Engineer: A tryptophan on a loop sits at the binding site of our target, an antibiotic biosynthesis monooxygenase from Erythrobacteraceae. The binder is a 94-residue minibinder that meets it with two helices.

Target sequence: MSEAPGFVAIYRWRIEPKNVAAFRDRWLRETERLKAKGGMGSLLAVADDGTYHAIALWPDRETRRQAFDQSESAEPWPPAERLETTMLTPLDNLWGG

Starting binder: NLMIRIFKAMLKVLRVILRVLRKMRKFVRALQKAAKNSSKAVKEVLDDMYDFVQDQIMDVQFAKSNVREELEEVAAATGLEDEVDDDDDDDDDN

Analyst: Every structure and outcome here is a model's prediction, untested by experiment. Mutations are always in the binder, and each design is compared with the parent sequence, the best one so far.

Engineer: Binder R22 forms a salt bridge with target E72, and binder F62 nestles among target W13, F23, W77, A80 and R82. Does R22T+F62H weaken or strengthen the association?

Analyst: It greatly weakens the predicted association. No reliable bound arrangement emerges, so I can only infer a cost from removing the charge, putting a polar ring in an aromatic pocket, or both.

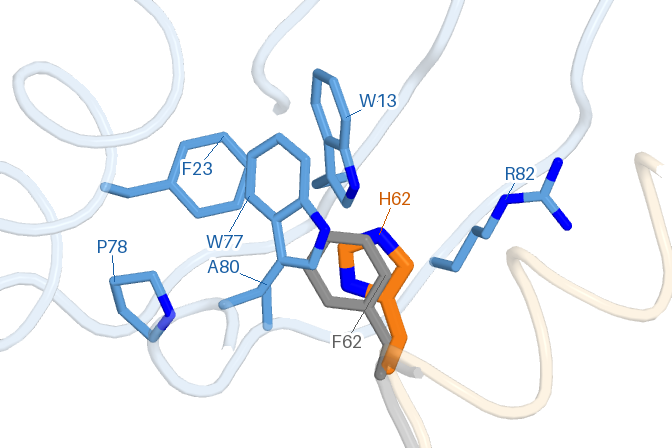
F62H, with the old side chain gray, the new one orange, and target W13, F23, W77 and R82 blue. In every panel, a dashed line is a polar contact in that particular model; only those that persist from model to model count as bonds in the text.

Engineer: Binder S65 and N66 hydrogen-bond to the backbone of target W77 and A80, respectively. Would swapping in S65F+N66V be an upgrade?

Analyst: No, a large predicted downgrade, and the binder cannot be placed with confidence. Neither new side chain can hydrogen-bond to that loop, which may be why.

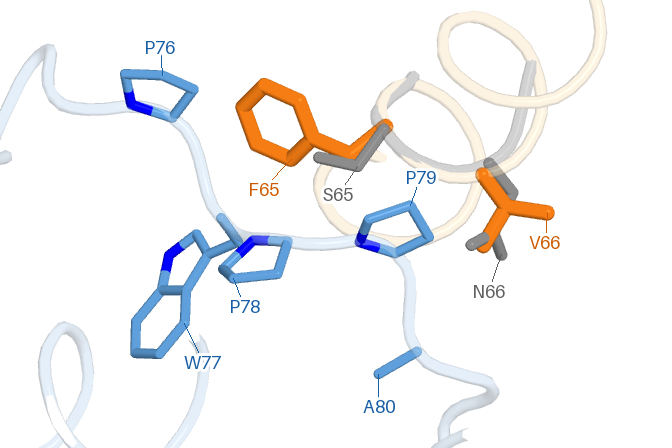
S65F+N66V beside target W77, P79 and A80.

Engineer: Binder Q61 rests against target W77, and binder N66 bonds to target A80. Does Q61Y+N66Q improve binding?

Analyst: No, predicted binding is far worse. The tyrosine keeps target W77 and bonds to E72, but the glutamine only grazes target P79, and binder M58 leaves target Y11. The longer amide may not fit the backbone site.

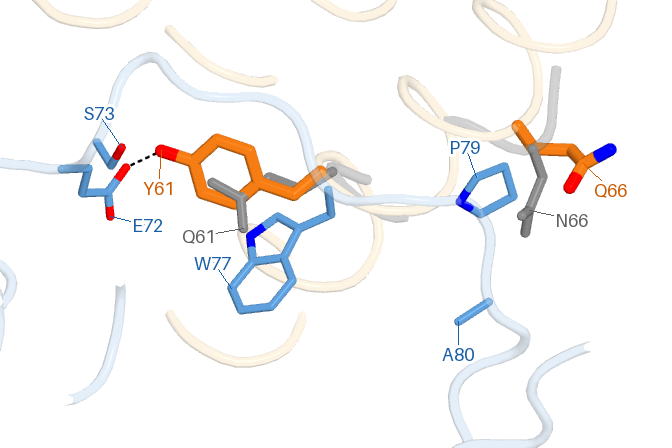
Q61Y+N66Q with target E72, W77, P79 and A80.

Engineer: Binder A30 has no steady contact, while Y50 lies against target R65 and bonds to its backbone. Is binding worse after A30K+Y50F?

Analyst: No, it is predicted to be better, and this becomes the parent sequence. Binder K30 stays clear of the target, while F50 lies against target R65 and D69. Ring packing seems sufficient without the hydroxyl, though neither mutation is isolated.

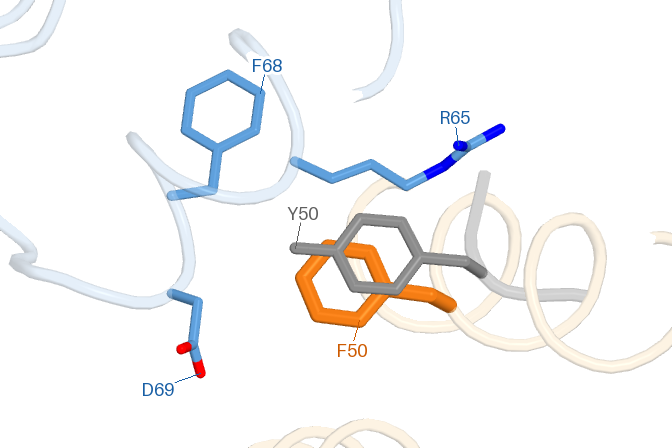
Y50F with target R65, F68 and D69.

Engineer: Binder D47 pairs with target R65 but sits near the like-charged target E62. Binder Q61 contacts target E72 and W77. Is D47L+Q61K an upgrade or a downgrade?

Analyst: A predicted upgrade, and both carry forward. The leucine lies against target R61 and R65, while the lysine forms a salt bridge with target E72 and bonds to the S73 backbone. Nearby contacts rearrange, with binder Q32 gaining target R65 and binder D48 gaining target R61. Relieved repulsion and the new charge pairs plausibly outweigh the salt bridges lost.

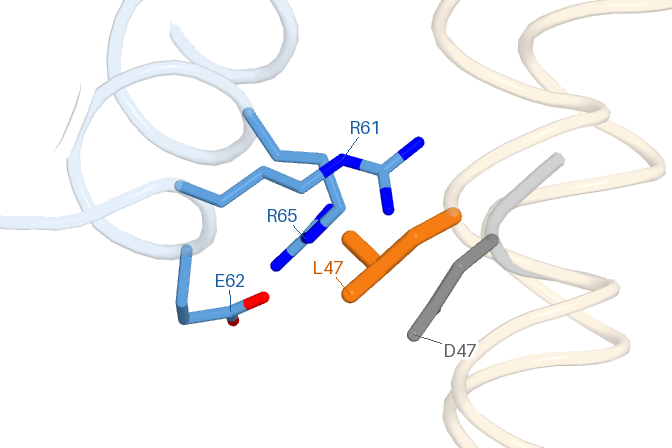
D47L with target R61, E62 and R65.

Engineer: Binder Q32 bonds to target R65. Binder M58 touches target W77 and R82, binder D59 pairs with that arginine, and binder N66 holds target P79 and A80. Verdict on Q32D+M58L+D59Q+N66G?

Analyst: Detrimental, as modelled. The aspartate pairs with target R65 but approaches E62. The leucine keeps only target R82, the glutamine hardly reaches it, and glycine loses the backbone bond. Any of these could contribute.

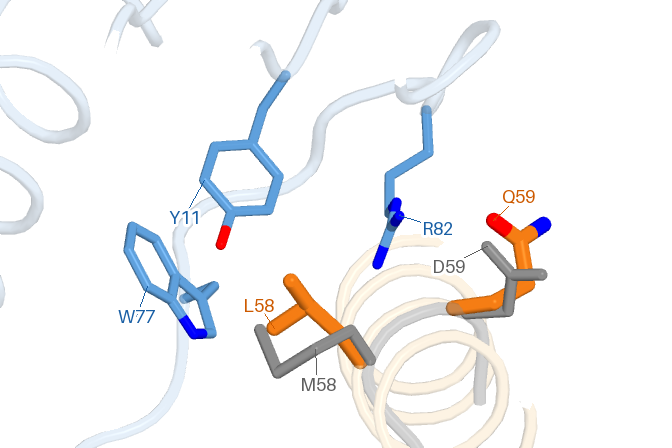
M58L+D59Q with target Y11, W77 and R82.

Engineer: Binder S65 and N66 still hold the target loop's backbone. Does S65E+N66A weaken or strengthen the association?

Analyst: It weakens it in the prediction. The glutamate merely brushes target P76, W77 and P79, and the alanine has no steady contact. This loop seems to prefer short hydrogen-bond donors.

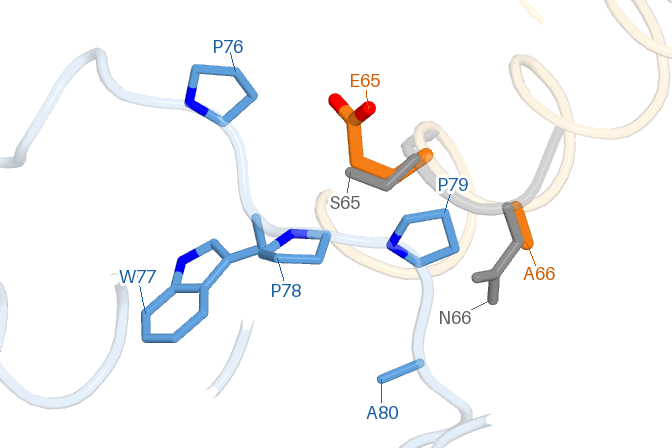
S65E+N66A beside target P76, W77, P79 and A80.

Engineer: Neither V20 nor the binder's own E72 steadily touches the target. Suppose we swap in V20I+E72R. An upgrade?

Analyst: No, the prediction is more of a wash, so the parent sequence stays. The replacements also make no steady contact, which probably explains it.

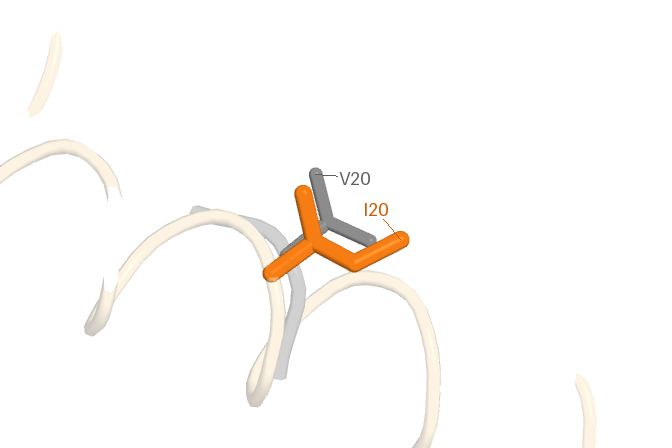
V20I, with no target residue close enough to draw.

Engineer: Binder K12 has no steady partner, and D59 forms a salt bridge with target R82. Does K12R+D59N improve binding?

Analyst: No, it is predicted to be roughly neutral and is not kept. Binder R12 finds no partner, while N59 hydrogen-bonds to target R82. A neutral amide can apparently stand in for the charge.

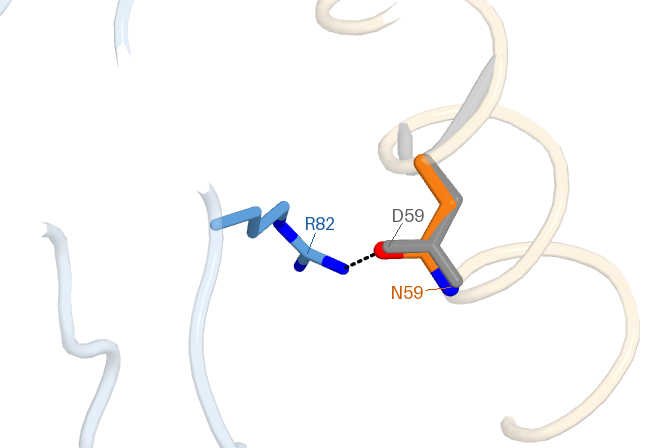
D59N with target R82.

Engineer: Binder R29 pairs with target D69, and binder D59 with target R82. Binder E69 contacts target K18, N19 and P79, while binder D91, in a loop, is unengaged. Is binding worse after R29S+D59N+E69A+D91V?

Analyst: No, computed binding is better, and all four join the parent sequence. The serine and asparagine hydrogen-bond to the same partners, the alanine keeps only target P79, and the valine reaches target A74. That added nonpolar contact may help, as may shedding acidic residues, but the credit cannot be divided.

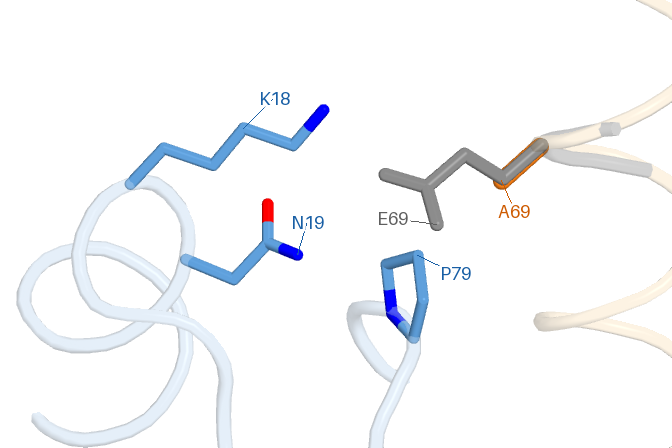
E69A with target K18, N19 and P79.

Engineer: Binder F50 now covers target R65, F68 and D69, and binder S65 bonds to the target's W77 backbone. Is F50W+S65T an upgrade or a downgrade?

Analyst: Neither; a predicted sideways move, not retained. Tryptophan covers the same residues, and threonine keeps the bond while leaning on target W77. Preserving the ring and the hydroxyl probably preserves their roles.

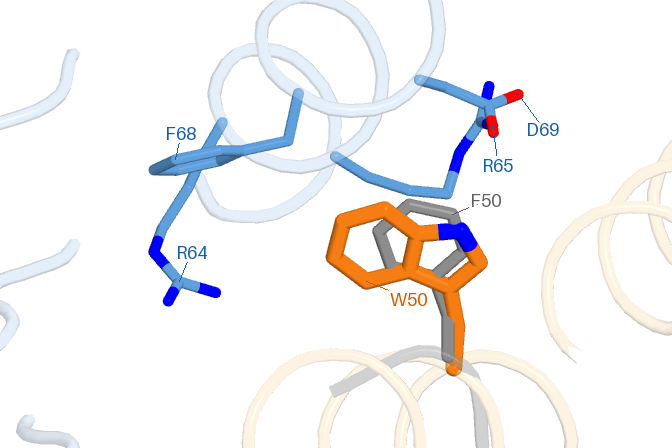
F50W with target R65, F68 and D69.

Engineer: Binder D48 pairs with target R61, and binder F50 covers that same patch. Binder A69 touches target P79, and binder D90 skims target S73 and A74. Verdict on D48Y+F50S+A69M+D90H?

Analyst: Detrimental to predicted binding. The tyrosine and histidine lack steady contacts, the methionine stays on target P79, and the serine keeps only target R65. The lost ring and salt bridge are the likeliest causes.

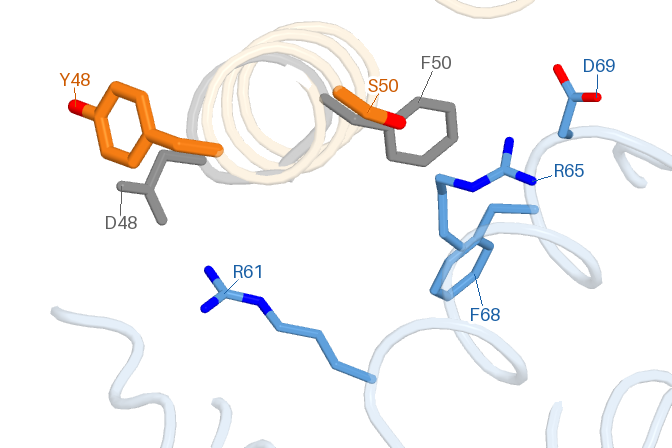
F50S+D48Y with target R61, R65, F68 and D69.

Engineer: Binder M58 lies against target W77 and R82, and binder F62 fills the aromatic pocket. Does M58R+F62Y weaken or strengthen the association?

Analyst: It sharply weakens the modelled association. The arginine reaches target Y11 but sits close to the positive R82. The tyrosine bonds to target W13 and loses F23 and A80. Repulsion and poorer pocket packing may both contribute.

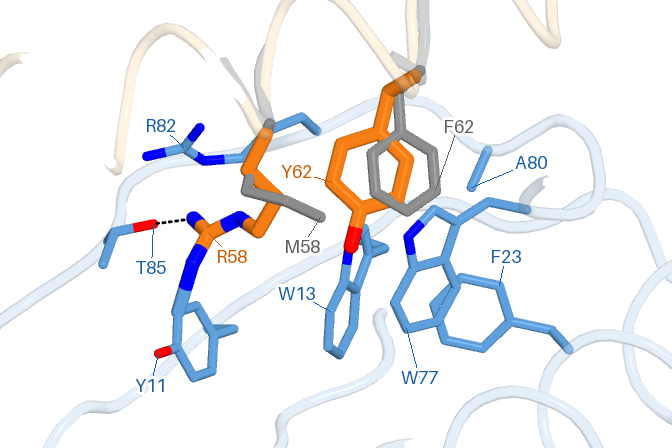
M58R+F62Y with target Y11, W13, F23, W77 and R82.

Engineer: Binder E44 grazes target R61, and binder L47 rests on target R61 and R65. Would swapping in E44Q+L47F be an upgrade?

Analyst: No, a predicted wash, leaving the parent sequence unchanged. The glutamine remains marginal, and the phenylalanine keeps both arginines while adding target E62. Leucine seems to supply enough nonpolar surface already.

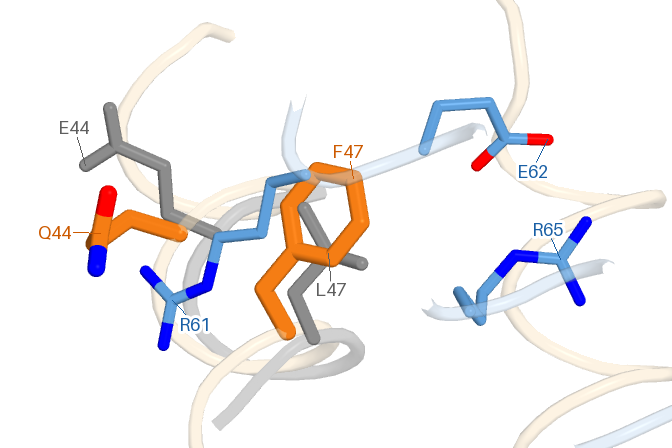
E44Q+L47F with target R61, E62 and R65.

Engineer: With binder E44 just reaching target R61, and binder F50 on target R65, F68 and D69, does E44D+F50P improve binding?

Analyst: No, it makes expected binding worse. The aspartate has no steady contact, and the proline keeps only target R65, which binder L47 loses. Proline removes the ring and probably disturbs the second helix too.

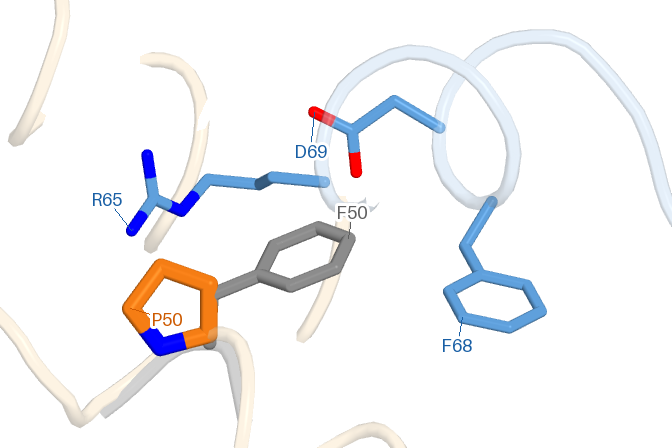
F50P with target R65, F68 and D69.

Engineer: Binder R22 pairs with target E72, which binder I57 brushes. Binder Q54 rests on target F68, and binder D90 skims target S73 and A74. Is binding worse after R22A+Q54R+I57L+D90R?

Analyst: Yes, it is predicted to be worse. Binder R54 keeps target F68 and pairs with target E72, but binder A22 and L57 have no steady contacts and R90 only a faint one. Binder K61 and V91 also lose target S73 and A74. The new salt bridge apparently cannot cover those losses.

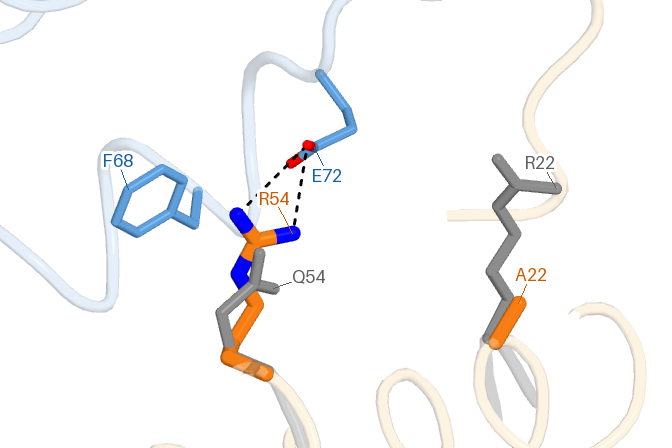
R22A+Q54R with target F68 and E72.

Engineer: Binder R22 pairs with target E72, and binder N59 bonds to target R82. Binder F62 occupies the pocket, and E73 is unengaged. Is R22Y+N59H+F62Y+E73Q an upgrade or a downgrade?

Analyst: A predicted downgrade. Binder Y22 and H59 touch their partners without the polar bonds, and Q73 stays free. Binder Y62 keeps the pocket contacts and bonds to target W13, but binder D55 loses its backbone bond with target R82, and binder V91 leaves target A74. The cost may therefore lie outside the pocket.

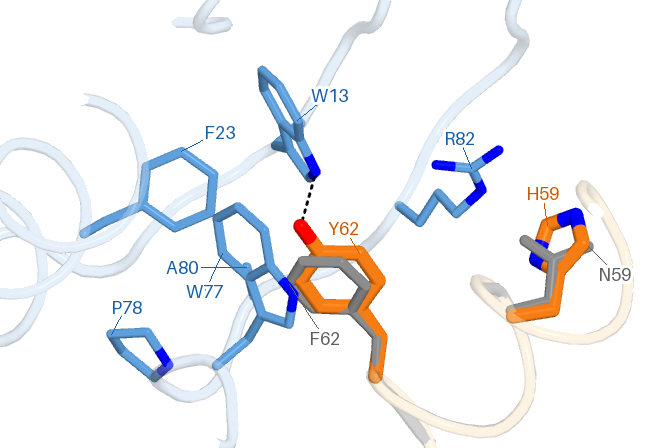
N59H+F62Y with target W13, F23, W77 and R82.

Engineer: Binder S29 hydrogen-bonds to target D69, and binder F50 covers target R65, F68 and D69. Verdict on S29R+F50Y?

Analyst: Neutral in the prediction, and not adopted. The arginine pairs with target D69 but nears the like-charged R65, while the tyrosine trades packing for hydrogen bonds to target D69. Both restore starting residues, so the earlier gains may owe more to the accompanying mutations.

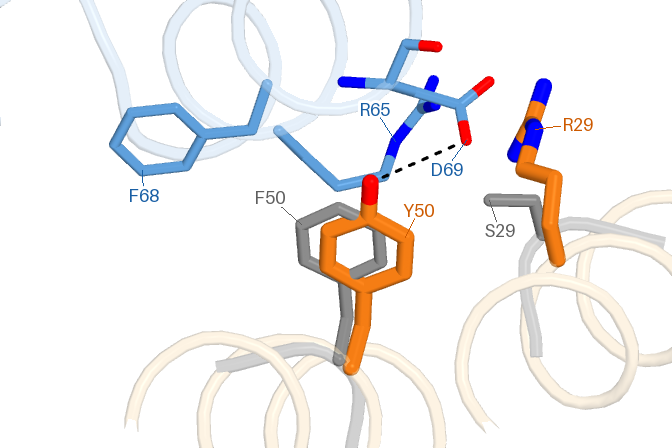
S29R+F50Y with target R65, F68 and D69.

Engineer: Binder M58 touches target W77 and R82, while binder E73 has no steady partner. Does M58A+E73D weaken or strengthen the association?

Analyst: It does neither, as modelled, and is not kept. The alanine still touches target R82, and the aspartate stays free. Methionine's bulk appears dispensable, which points to charge or F62Y as the trouble in M58R+F62Y.

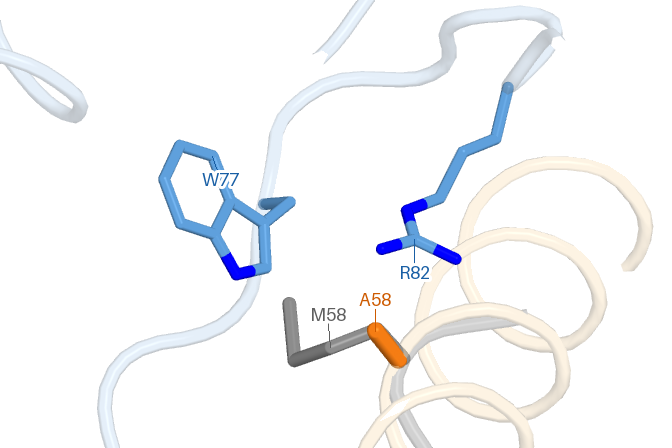
M58A with target W77 and R82.

Engineer: Which design is best overall?

Analyst: The one carrying R29S+A30K+D47L+Y50F+D59N+Q61K+E69A+D91V. It is predicted to bind far better than the start, with a confidently modelled interface.

Final binder: NLMIRIFKAMLKVLRVILRVLRKMRKFVSKLQKAAKNSSKAVKEVLLDMFDFVQDQIMNVKFAKSNVRAELEEVAAATGLEDEVDDDDDDVDDN

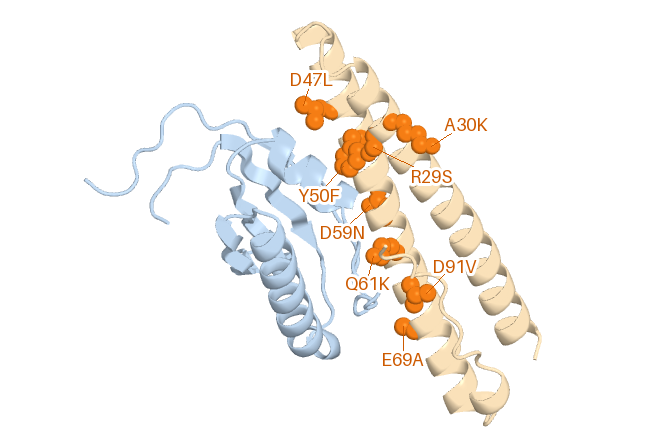
The final complex, with the target pale blue, the binder pale orange and side chains that differ from the start as orange spheres.

Engineer: What does this target want from a binder?

Analyst: The mutations come in groups, so individual roles are inferred. The predictions favor phenylalanine at binder position 62, among target W13, F23 and W77, and an aromatic ring at binder position 50, against target R65. For the target loop's backbone, they favor serine or threonine at binder position 65 and asparagine at 66.

They also favor positive binder residues at 22, 25 and 61 around target E72, and a nonpolar residue at binder position 47. The target's arginines suit acidic or amide partners: binder D48 for target R61, and binder D55 with N59 or D59 for target R82.

Avoid serine or proline at binder position 50, a positive charge at 58, and replacing binder R22, F62 or N66, since every design with one of those changes is predicted to bind worse.